The target was the YcgL domain-containing protein M911_01360 from Gammaproteobacteria, or possibly one domain of it. Its site combined two helical stretches, a short strand and neighbouring loops, with hydrophobic side chains set among polar ones.

Target sequence: MQCYVYRSSRRQDTYVYLPAKDDFSNIPQALLNVFGTPEFALEFVLSPDRRLAREDPSQVLANLKNQGFHLQMPPENDRPA

The starting antibody Fv: VH: EVQLVESGGGLVQPGGSLRLSCAASGFTITNSLMHWVRQAPGKGLEWVGLIYPSDSLTIYDPKFQDRATISADNSKNTAYLQMNSLRAEDTAVYYCARYVKIRLAYWGQGTLVTVSS VL: DIQMTQSPSSLSASVGDRVTITCRASRDIKKQLNWYQQKPGKAPKVLIYYAFKLQEGVPSRFSGSGSGTDYTLTISSLQPEDFATYYCLQLWGNSLTFGQGTKVEIK

Structure prediction before any mutation:
């Protein structure tokens, strides 16, 4: 599955994954307002076997299929002091 | 099979507080948008707010923002709605719902909160 | 902050009738509008999303249309199980807002 990744302009280390480029239509506008202007970062082919640094590829695939997006937030414990 | 089960409703005195639970099964709430919606008897539906449990991001309707707290326990796969300073007009059935692709696709059965002396 | 005005508040109809229900938003909601059906004692059930898309398992007699501020739910031939209350929901704003509902009663 082709995957498109966007960086948040307002939240550090925050990304959204999409199944179609520039298609934010499945994300609530209230959440987009918190996210800020999305900045395209990269695209890649996602499969259950694709290793991701911080995300479970199967969960990302499920979210893309079921929600139309996957939101990656920094873990609370990994935040800079 | 996706299921949502609300609990914690009941009779509460005015000025009291209550915490409602939404136990989810068939999916993991951590990366899901979980919503709370209420309905007073004989009245319409009213959105309370949402949570993204992964980082506890919450968004509230302004009319509830000073009295409601939405939270989640990812280890229990459960979302919560805490309501404080309850009034008679807070008497309602409270639903939790899961957002999927621009809709509230899955709803629980609701839990009744009655605020009465 | 987006207000939704739903009309009519109630209607009486017979089995087989064509029923239309409208929602008007206080500003453009970019087709981010749902229609829900609710029967007494039950949770709401989504019928239509993104103004016109039919939820899986919902009969094709239900349809949605509209854009901008004006949206319509149509039931082409009312069935006995369609007597319920119907709500629109906008999802474009910072808050989600339901219309006040339309009760569809048997004539």
């Amino acid at each position: 599955m082709q995957c498109y990744v966007y960086r948040s302009s307002r939240r550090q280390d925050t990304y959204v994954y999409l199944p179609a480029k520039d298609d934010f239509s499945n994300i609530p506008q209230a959440l987009l307002n918190v996210f800020g202007t999305p900045e395209f970062a990269l695209e890649f082919v996602l499969s259950p076997d694709r290793r991701l640094a911080r995300e479970d590829p199967s969960q990302v695939l499920a979210n893309l299929k079921n929600q139309g997006f996957h939101l990656q937030m920094p873990p609370e414990n990994d935040r800079p002091a | 099979e996706v299921q949502l089960v609300e609990s914690g409703g009941g009779l509460v005195q005015p000025g009291g507080s209550l915490r409602l639970s939404c136990a989810a099964s068939g999916f993991t709430i951590t990366n899901s948008l979980m919503h709370w919606v209420r309905q007073a008897p004989g009245k319409g539906l009213e959105w309370v707010g949402l949570i993204y449990p992964s980082d506890s991001l919450t968004i509230y309707d302004p009319k509830f923002q000073d009295r409601a707290t939405i939270s989640a326990d990812n280890s229990k796969n459960t979302a919560y709605l805490q309501m404080n300073s309850l009034r008679a007009e807070d008497t309602a059935v409270y639903y939790c719902a899961r957002y999927v692709k621009i809709r509230l696709a899955y709803w629980g059965q609701g839990t009744l909160v009655t605020v009465s002396s | 902050d987006i207000q939704m005005t739903q009309s009519p508040s109630s209607l009486s109809a017979s089995v087989g009738d064509r029923v239309t229900i409208t929602c008007r938003a206080s500003r453009d909601i970019k087709k981010q509008l749902n229609w829900y059906q609710q029967k007494p004692g039950k949770a709401p059930k989504v019928l239509i999303y993104y103004a016109f898309k039919l939820q899986e398992g919902v009969p094709s007699r239900f349809s949605g249309s509209g854009s901008g501020t004006d949206y319509t739910l149509t039931i082409s031939s009312l069935q006995p199980e369609d007597f319920a209350t119907y709500y629109c929901l906008q999802l474009w704003g910072n808050s989600l807002t339901f219309g006040q509902g339309t009760k569809v009663e048997i004539k």

Every effect on binding described here is a prediction drawn from modelled structures, and nothing was measured. H: and L: mark the antibody's heavy and light chains, each numbered sequentially, and target residues carry no prefix.

## Step 1: H:Y52

Carrying H:Y52→F, the antibody was predicted to bind more weakly than the starting design. This CDR-H2 tyrosine had rested against L71 and M73 and hydrogen-bonded to the L71 backbone. Phenylalanine lacks the hydroxyl, which may have mattered in these surroundings, but the variant could not be placed reliably. The starting design remained the current lead.

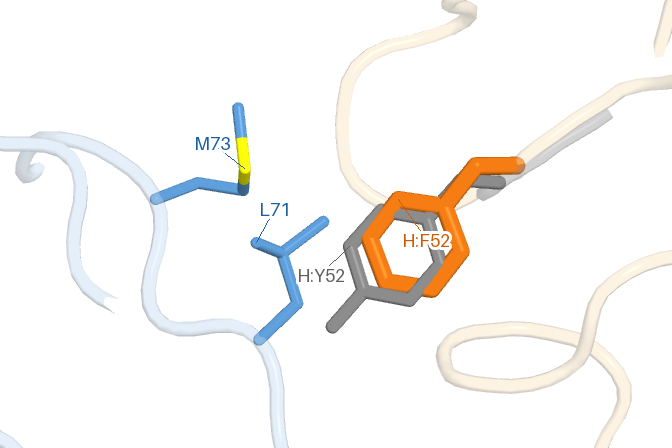
H:Y52→F beside L71 and M73, with the old side chain gray, the new one orange and target residues blue. These views use one predicted model apiece and draw its polar contacts as dashes; only those that persist from model to model count as bonds in the text.

## Step 2: H:N31, H:L57, H:R98 and L:N94

The combination of H:N31→G, H:L57→V, H:R98→S and L:N94→Y was a predicted loss for binding, and was dropped. H:N31 had touched H70 and made a backbone hydrogen bond to Q67. H:L57 had leaned on V34, H:R98 had grazed N66, and L:N94 had hydrogen-bonded to N33. Three shortened side chains and one bulkier one could have spoiled the fit, though no dependable pose emerged to show how.

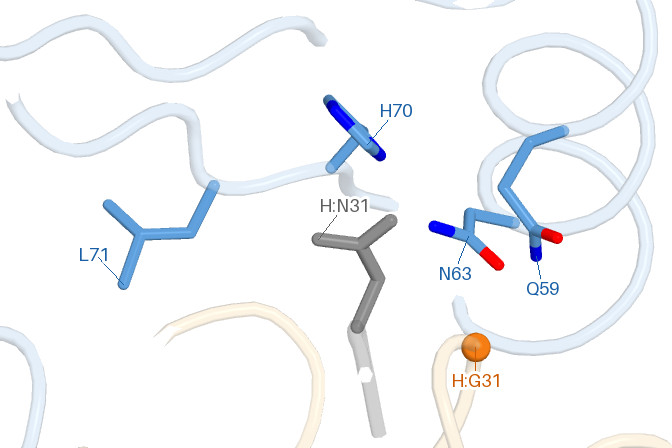
H:N31→G with Q59, N63, H70 and L71.

## Step 3: H:D55

For the H:D55→S variant, expected binding was stronger than the current lead's. The CDR-H2 aspartate had formed a salt bridge with R11. Serine gave that up, kept the contact with M73 and gained a backbone-to-backbone hydrogen bond with E76. Nearby, H:L57 replaced H:Y52 against M73, while H:N31 gained a backbone bond to N63. A small, neutral residue perhaps let the loop settle closer to the acidic E76. This became the current lead.

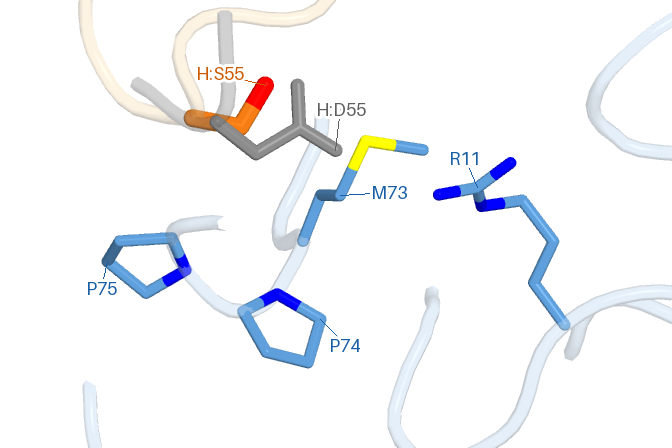
H:D55→S with R11, M73, P74 and P75.

## Step 4: H:I59, H:K101 and L:W92

When H:I59→V, H:K101→E and L:W92→T were introduced, predicted binding declined sharply, and the lead stood. H:I59 had covered A30 and L:W92 had covered Q29, so both replacements offered that helix less surface. In CDR-H3, H:K101 had lain against N26 and Q67 and bonded to the K65 backbone, whose carbonyl would presumably repel a glutamate. The variant's position was uncertain, and no mutation could be singled out.

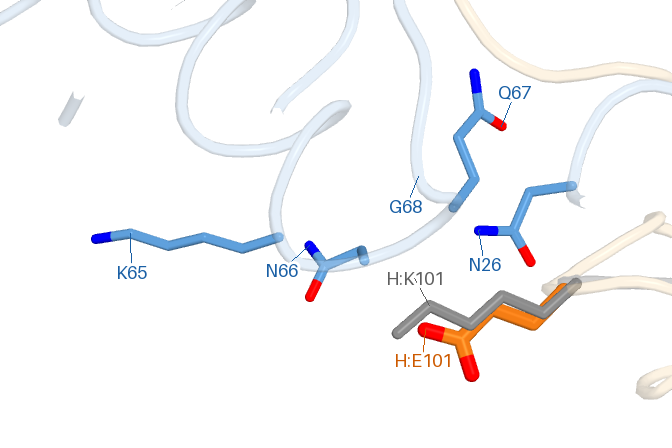
H:K101→E with N26, K65, N66, Q67 and G68.

## Step 5: H:Y52

Given H:Y52→L, the model expected diminished binding. Tyrosine had still been packing against L71 and bonding to its backbone. Leucine stayed hydrophobic but had neither the hydroxyl nor the flat ring, so it plausibly matched the strand less well. No convincing complex was found, and tyrosine stayed.

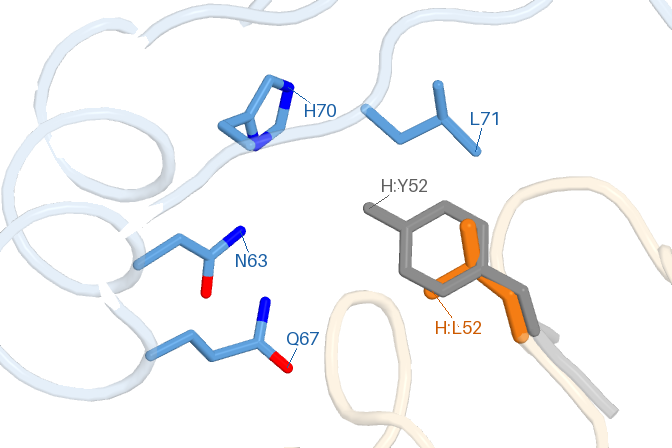
H:Y52→L with N63, Q67, H70 and L71.

## Step 6: H:L33, H:Y52 and L:W92

With H:L33→P, H:Y52→P and L:W92→I, the computed verdict was impairment, and none was kept. H:L33, in CDR-H1, had sat on a hydrophobic patch formed by P28, L31 and F69, while the two aromatics had met L71 and Q29. Prolines reach less far and constrain the backbone, and isoleucine is much smaller than tryptophan. Any of these could have contributed, since the new contacts were unresolved.

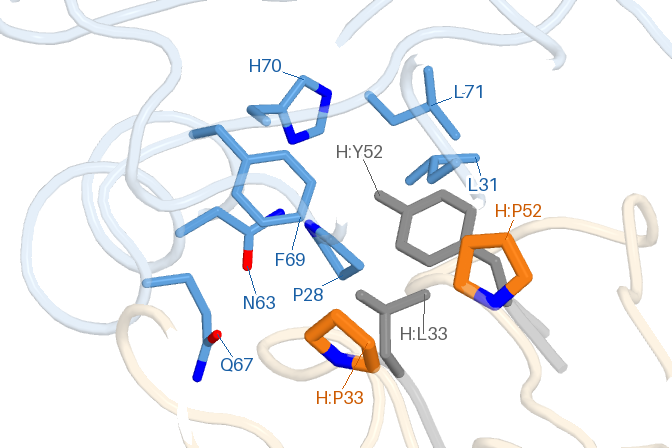
H:L33→P and H:Y52→P with P28, L31, F69, H70 and L71.

## Step 7: H:S54, H:S55 and H:K101

Carrying H:S54→T, H:S55→D and H:K101→L, the antibody was probably a much weaker binder than the current lead, according to the model. H:S54 had only brushed P75. Aspartate brought back the less favoured charge where H:S55 had bonded with E76, and leucine removed the amine likely responsible for H:K101's bond to K65. Without a trustworthy pose these remained suspicions, and the set was discarded.

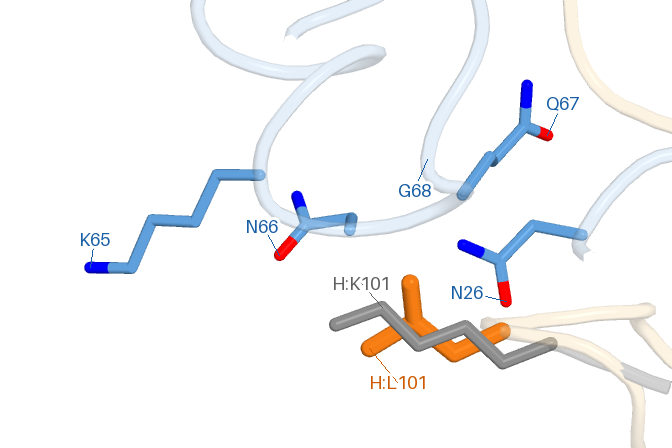
H:K101→L with N26, K65, N66, Q67 and G68.

## Step 8: H:Y52, H:S55, H:Y99 and L:G93

Together, H:Y52→K, H:S55→T, H:Y99→E and L:G93→R were a large predicted loss for binding, leaving the lead unchanged. H:Y99, in CDR-H3, had packed against P28 and hydrogen-bonded to the N26 backbone. Charges now replaced the rings facing both P28 and L71, probably a poor match for nonpolar surfaces. Threonine added a branch beside M73, and arginine added bulk where glycine had skimmed Q29 and A30. The variant's binding mode was unclear.

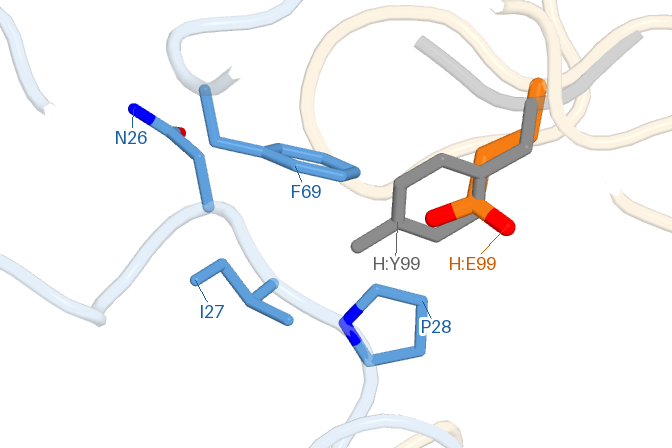
H:Y99→E, overlaid on the earlier design's pose, with N26, I27, P28 and F69.

## Step 9: H:I59

For the H:I59→H variant, expected binding was far weaker than the current lead's. This CDR-H2 isoleucine had rested on A30, whose methyl group offers a polar ring nothing to bond with. Histidine could not be positioned with confidence, but as a lone mutation it suggested that this helix face preferred an aliphatic partner. Isoleucine was retained.

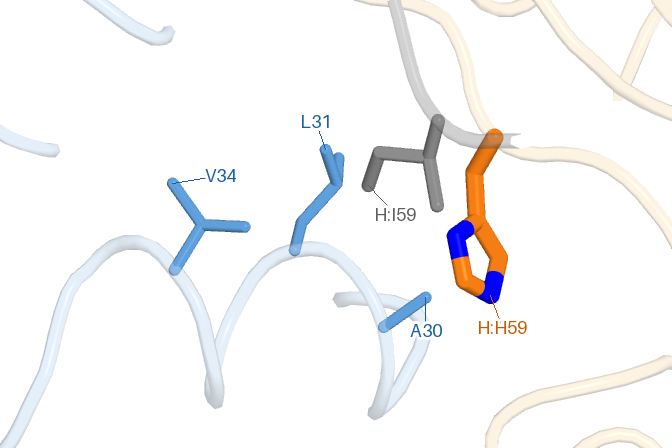
H:I59→H with A30, L31 and V34.

## Step 10: H:S32, H:Y99, H:I102 and L:Q32

When H:S32→V, H:Y99→W, H:I102→K and L:Q32→R were introduced, predicted binding improved, and all four were carried forward. Valine packed against Q67, which serine had hardly reached. Tryptophan preserved tyrosine's contact with P28 and its bond to the N26 backbone. Lysine kept isoleucine's packing against S25 and N26 and added hydrogen bonds to both, seemingly a better match for that polar loop. L:R32 just reached S25, where glutamine had made no steady contact.

Elsewhere, H:I59 picked up L31, and H:L33 and H:K101 gained backbone bonds to Q67. The H:K101 bond to K65, the H:N31 bond to N63 and the H:L57 contact with V34 were lost. The credit belonged to the group.

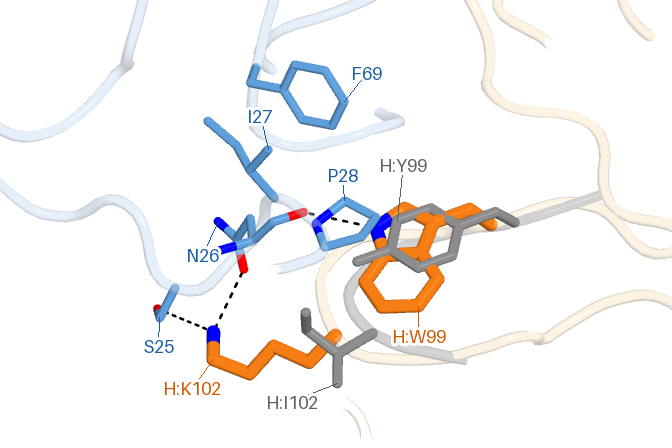
H:Y99→W and H:I102→K with S25, N26, I27, P28 and F69.

## Step 11: L:L91

Given L:L91→S, the model expected improved binding, and the variant became the current lead. Leucine had only grazed Q29, whereas serine made a backbone-to-backbone hydrogen bond with it. The smaller side chain may therefore have acted indirectly, letting CDR-L3 settle. L:R32 now packed against S25 and H:L57 regained V34, although H:N31 lost its packing on H70 and H:L33 its bond to Q67.

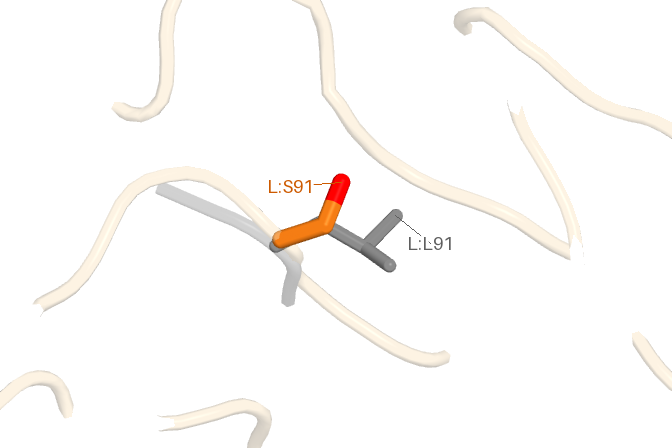
L:L91→S, with no target residue near enough to be drawn.

## Step 12: H:Y52, H:S56 and L:N94

With H:Y52→F, H:S56→G and L:N94→D, the computed verdict was improvement, and the lead took all three. Phenylalanine stayed against L71 without tyrosine's hydrogen bond, and aspartate kept asparagine's bond to N33. Glycine lightly touched E76, which serine had not, and neighbouring H:L57 now packed there too, perhaps helped by a more flexible loop. H:Y52→F alone had lowered predicted binding in step 1, so its effect apparently depended on context or was outweighed here.

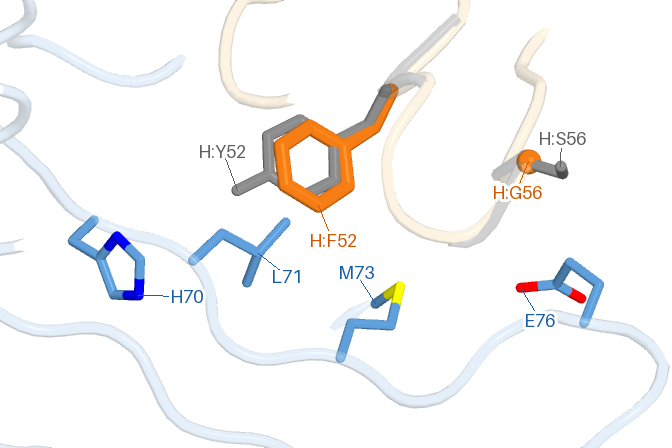
H:Y52→F and H:S56→G with H70, L71, M73 and E76.

## Step 13: H:L33

Carrying H:L33→Y, the antibody was predicted to bind far more weakly than the current lead. Leucine had fitted against P28, L31 and F69. A longer, rigid ring with a polar tip probably crowded that hydrophobic patch, although the model settled on no clear arrangement. Leucine stayed.

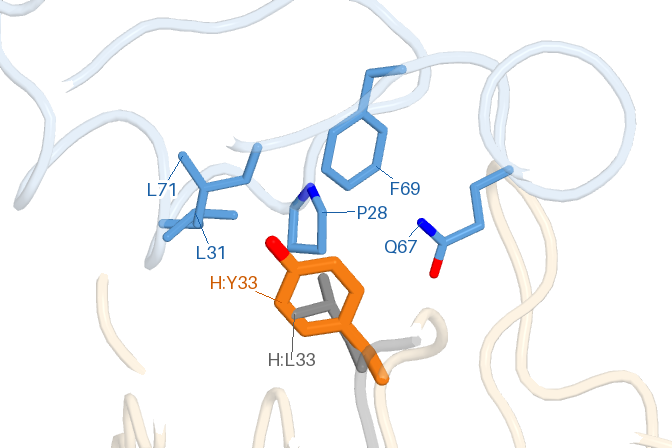
H:L33→Y with P28, L31, Q67, F69 and L71.

## Step 14: H:K102, L:R32 and L:S91

The set H:K102→R, L:R32→K and L:S91→P was a large predicted loss for binding, and was rejected. H:R102 still bonded to and packed against S25 but lost both of lysine's interactions with N26. L:K32 only brushed S25, where arginine had packed, and H:V32 lost its packing on Q67. Proline preserved the backbone bond with Q29. Both swaps conserved charge, so side-chain shape may have mattered at this loop, though the proline could also have contributed.

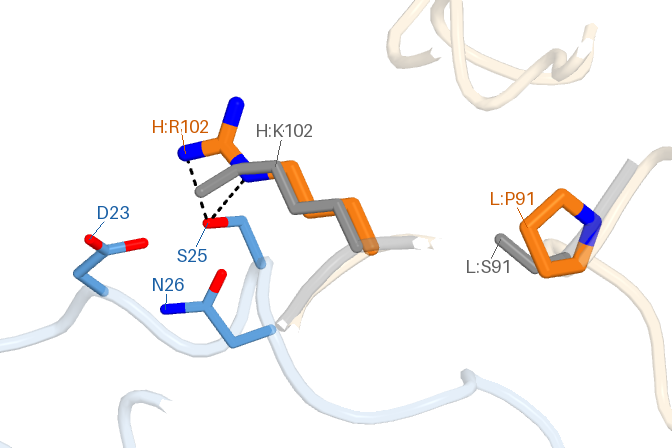
H:K102→R and L:S91→P with D23, S25 and N26.

## Step 15: H:N31, H:L57 and L:D94

For the variant with H:N31→I, H:L57→F and L:D94→E, expected binding was far weaker than the current lead's. H:N31 had made only glancing contacts, mostly with polar residues that would offer isoleucine little. H:L57 had spanned V34, M73 and E76, where a ring might not fit, and glutamate's extra carbon could have displaced L:D94's bond to N33. No credible pose separated these possibilities, and the lead stood.

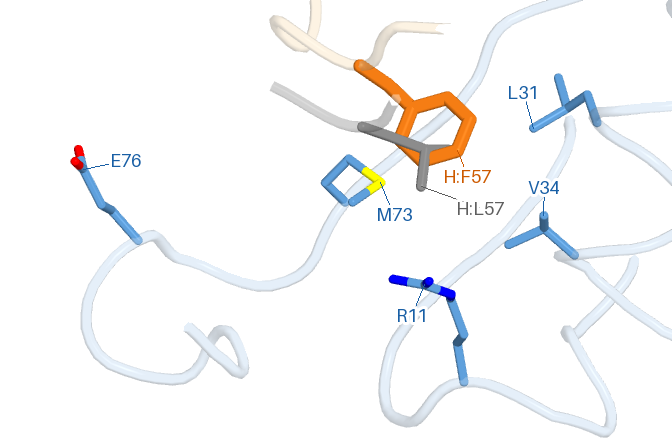
H:L57→F with R11, L31, V34, M73 and E76.

## The resulting antibody

The best design came from step 12, with a confidently modelled interface and far better predicted binding than the start. It carried H:S32→V, H:Y52→F, H:D55→S, H:S56→G, H:Y99→W, H:I102→K, L:Q32→R, L:L91→S and L:N94→D.

Its sequence: VH: EVQLVESGGGLVQPGGSLRLSCAASGFTITNVLMHWVRQAPGKGLEWVGLIFPSSGLTIYDPKFQDRATISADNSKNTAYLQMNSLRAEDTAVYYCARWVKKRLAYWGQGTLVTVSS VL: DIQMTQSPSSLSASVGDRVTITCRASRDIKKRLNWYQQKPGKAPKVLIYYAFKLQEGVPSRFSGSGSGTDYTLTISSLQPEDFATYYCLQSWGDSLTFGQGTKVEIK

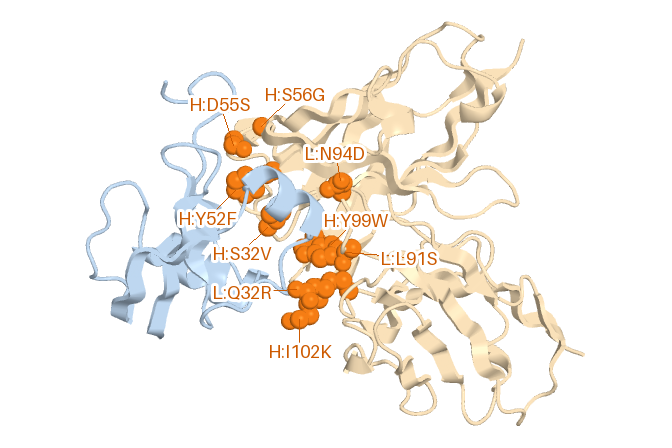
The final complex, with the target pale blue, the antibody pale orange and side chains that differ from the start as orange spheres.

The predictions favoured aliphatic side chains on the target's hydrophobic face: H:L33 against P28, L31 and F69, H:I59 against A30, L31 and V34, and H:L57 across V34 and M73. Aromatic rings suited H:52 against L71, H:99 against P28 and L:92 against Q29.

Around these, they favoured H:K102 and L:R32 at the polar S25–N26 loop, with H:V32, H:R98 and H:K101 engaging Q67, and asparagine or aspartate at L:94 bonding to N33. Serines at H:55 and L:91 came with backbone bonds to E76 and Q29, and L:G93 made another to A30.

The clearest things to avoid, each tested alone, were tyrosine at H:33, histidine at H:59, leucine at H:52 and aspartate at H:55, despite its salt bridge. Prolines in contacting loops, charges in place of the aromatics, replacing H:K101 and exchanging lysine and arginine near S25 were disfavoured only in combinations, so those cautions were less certain.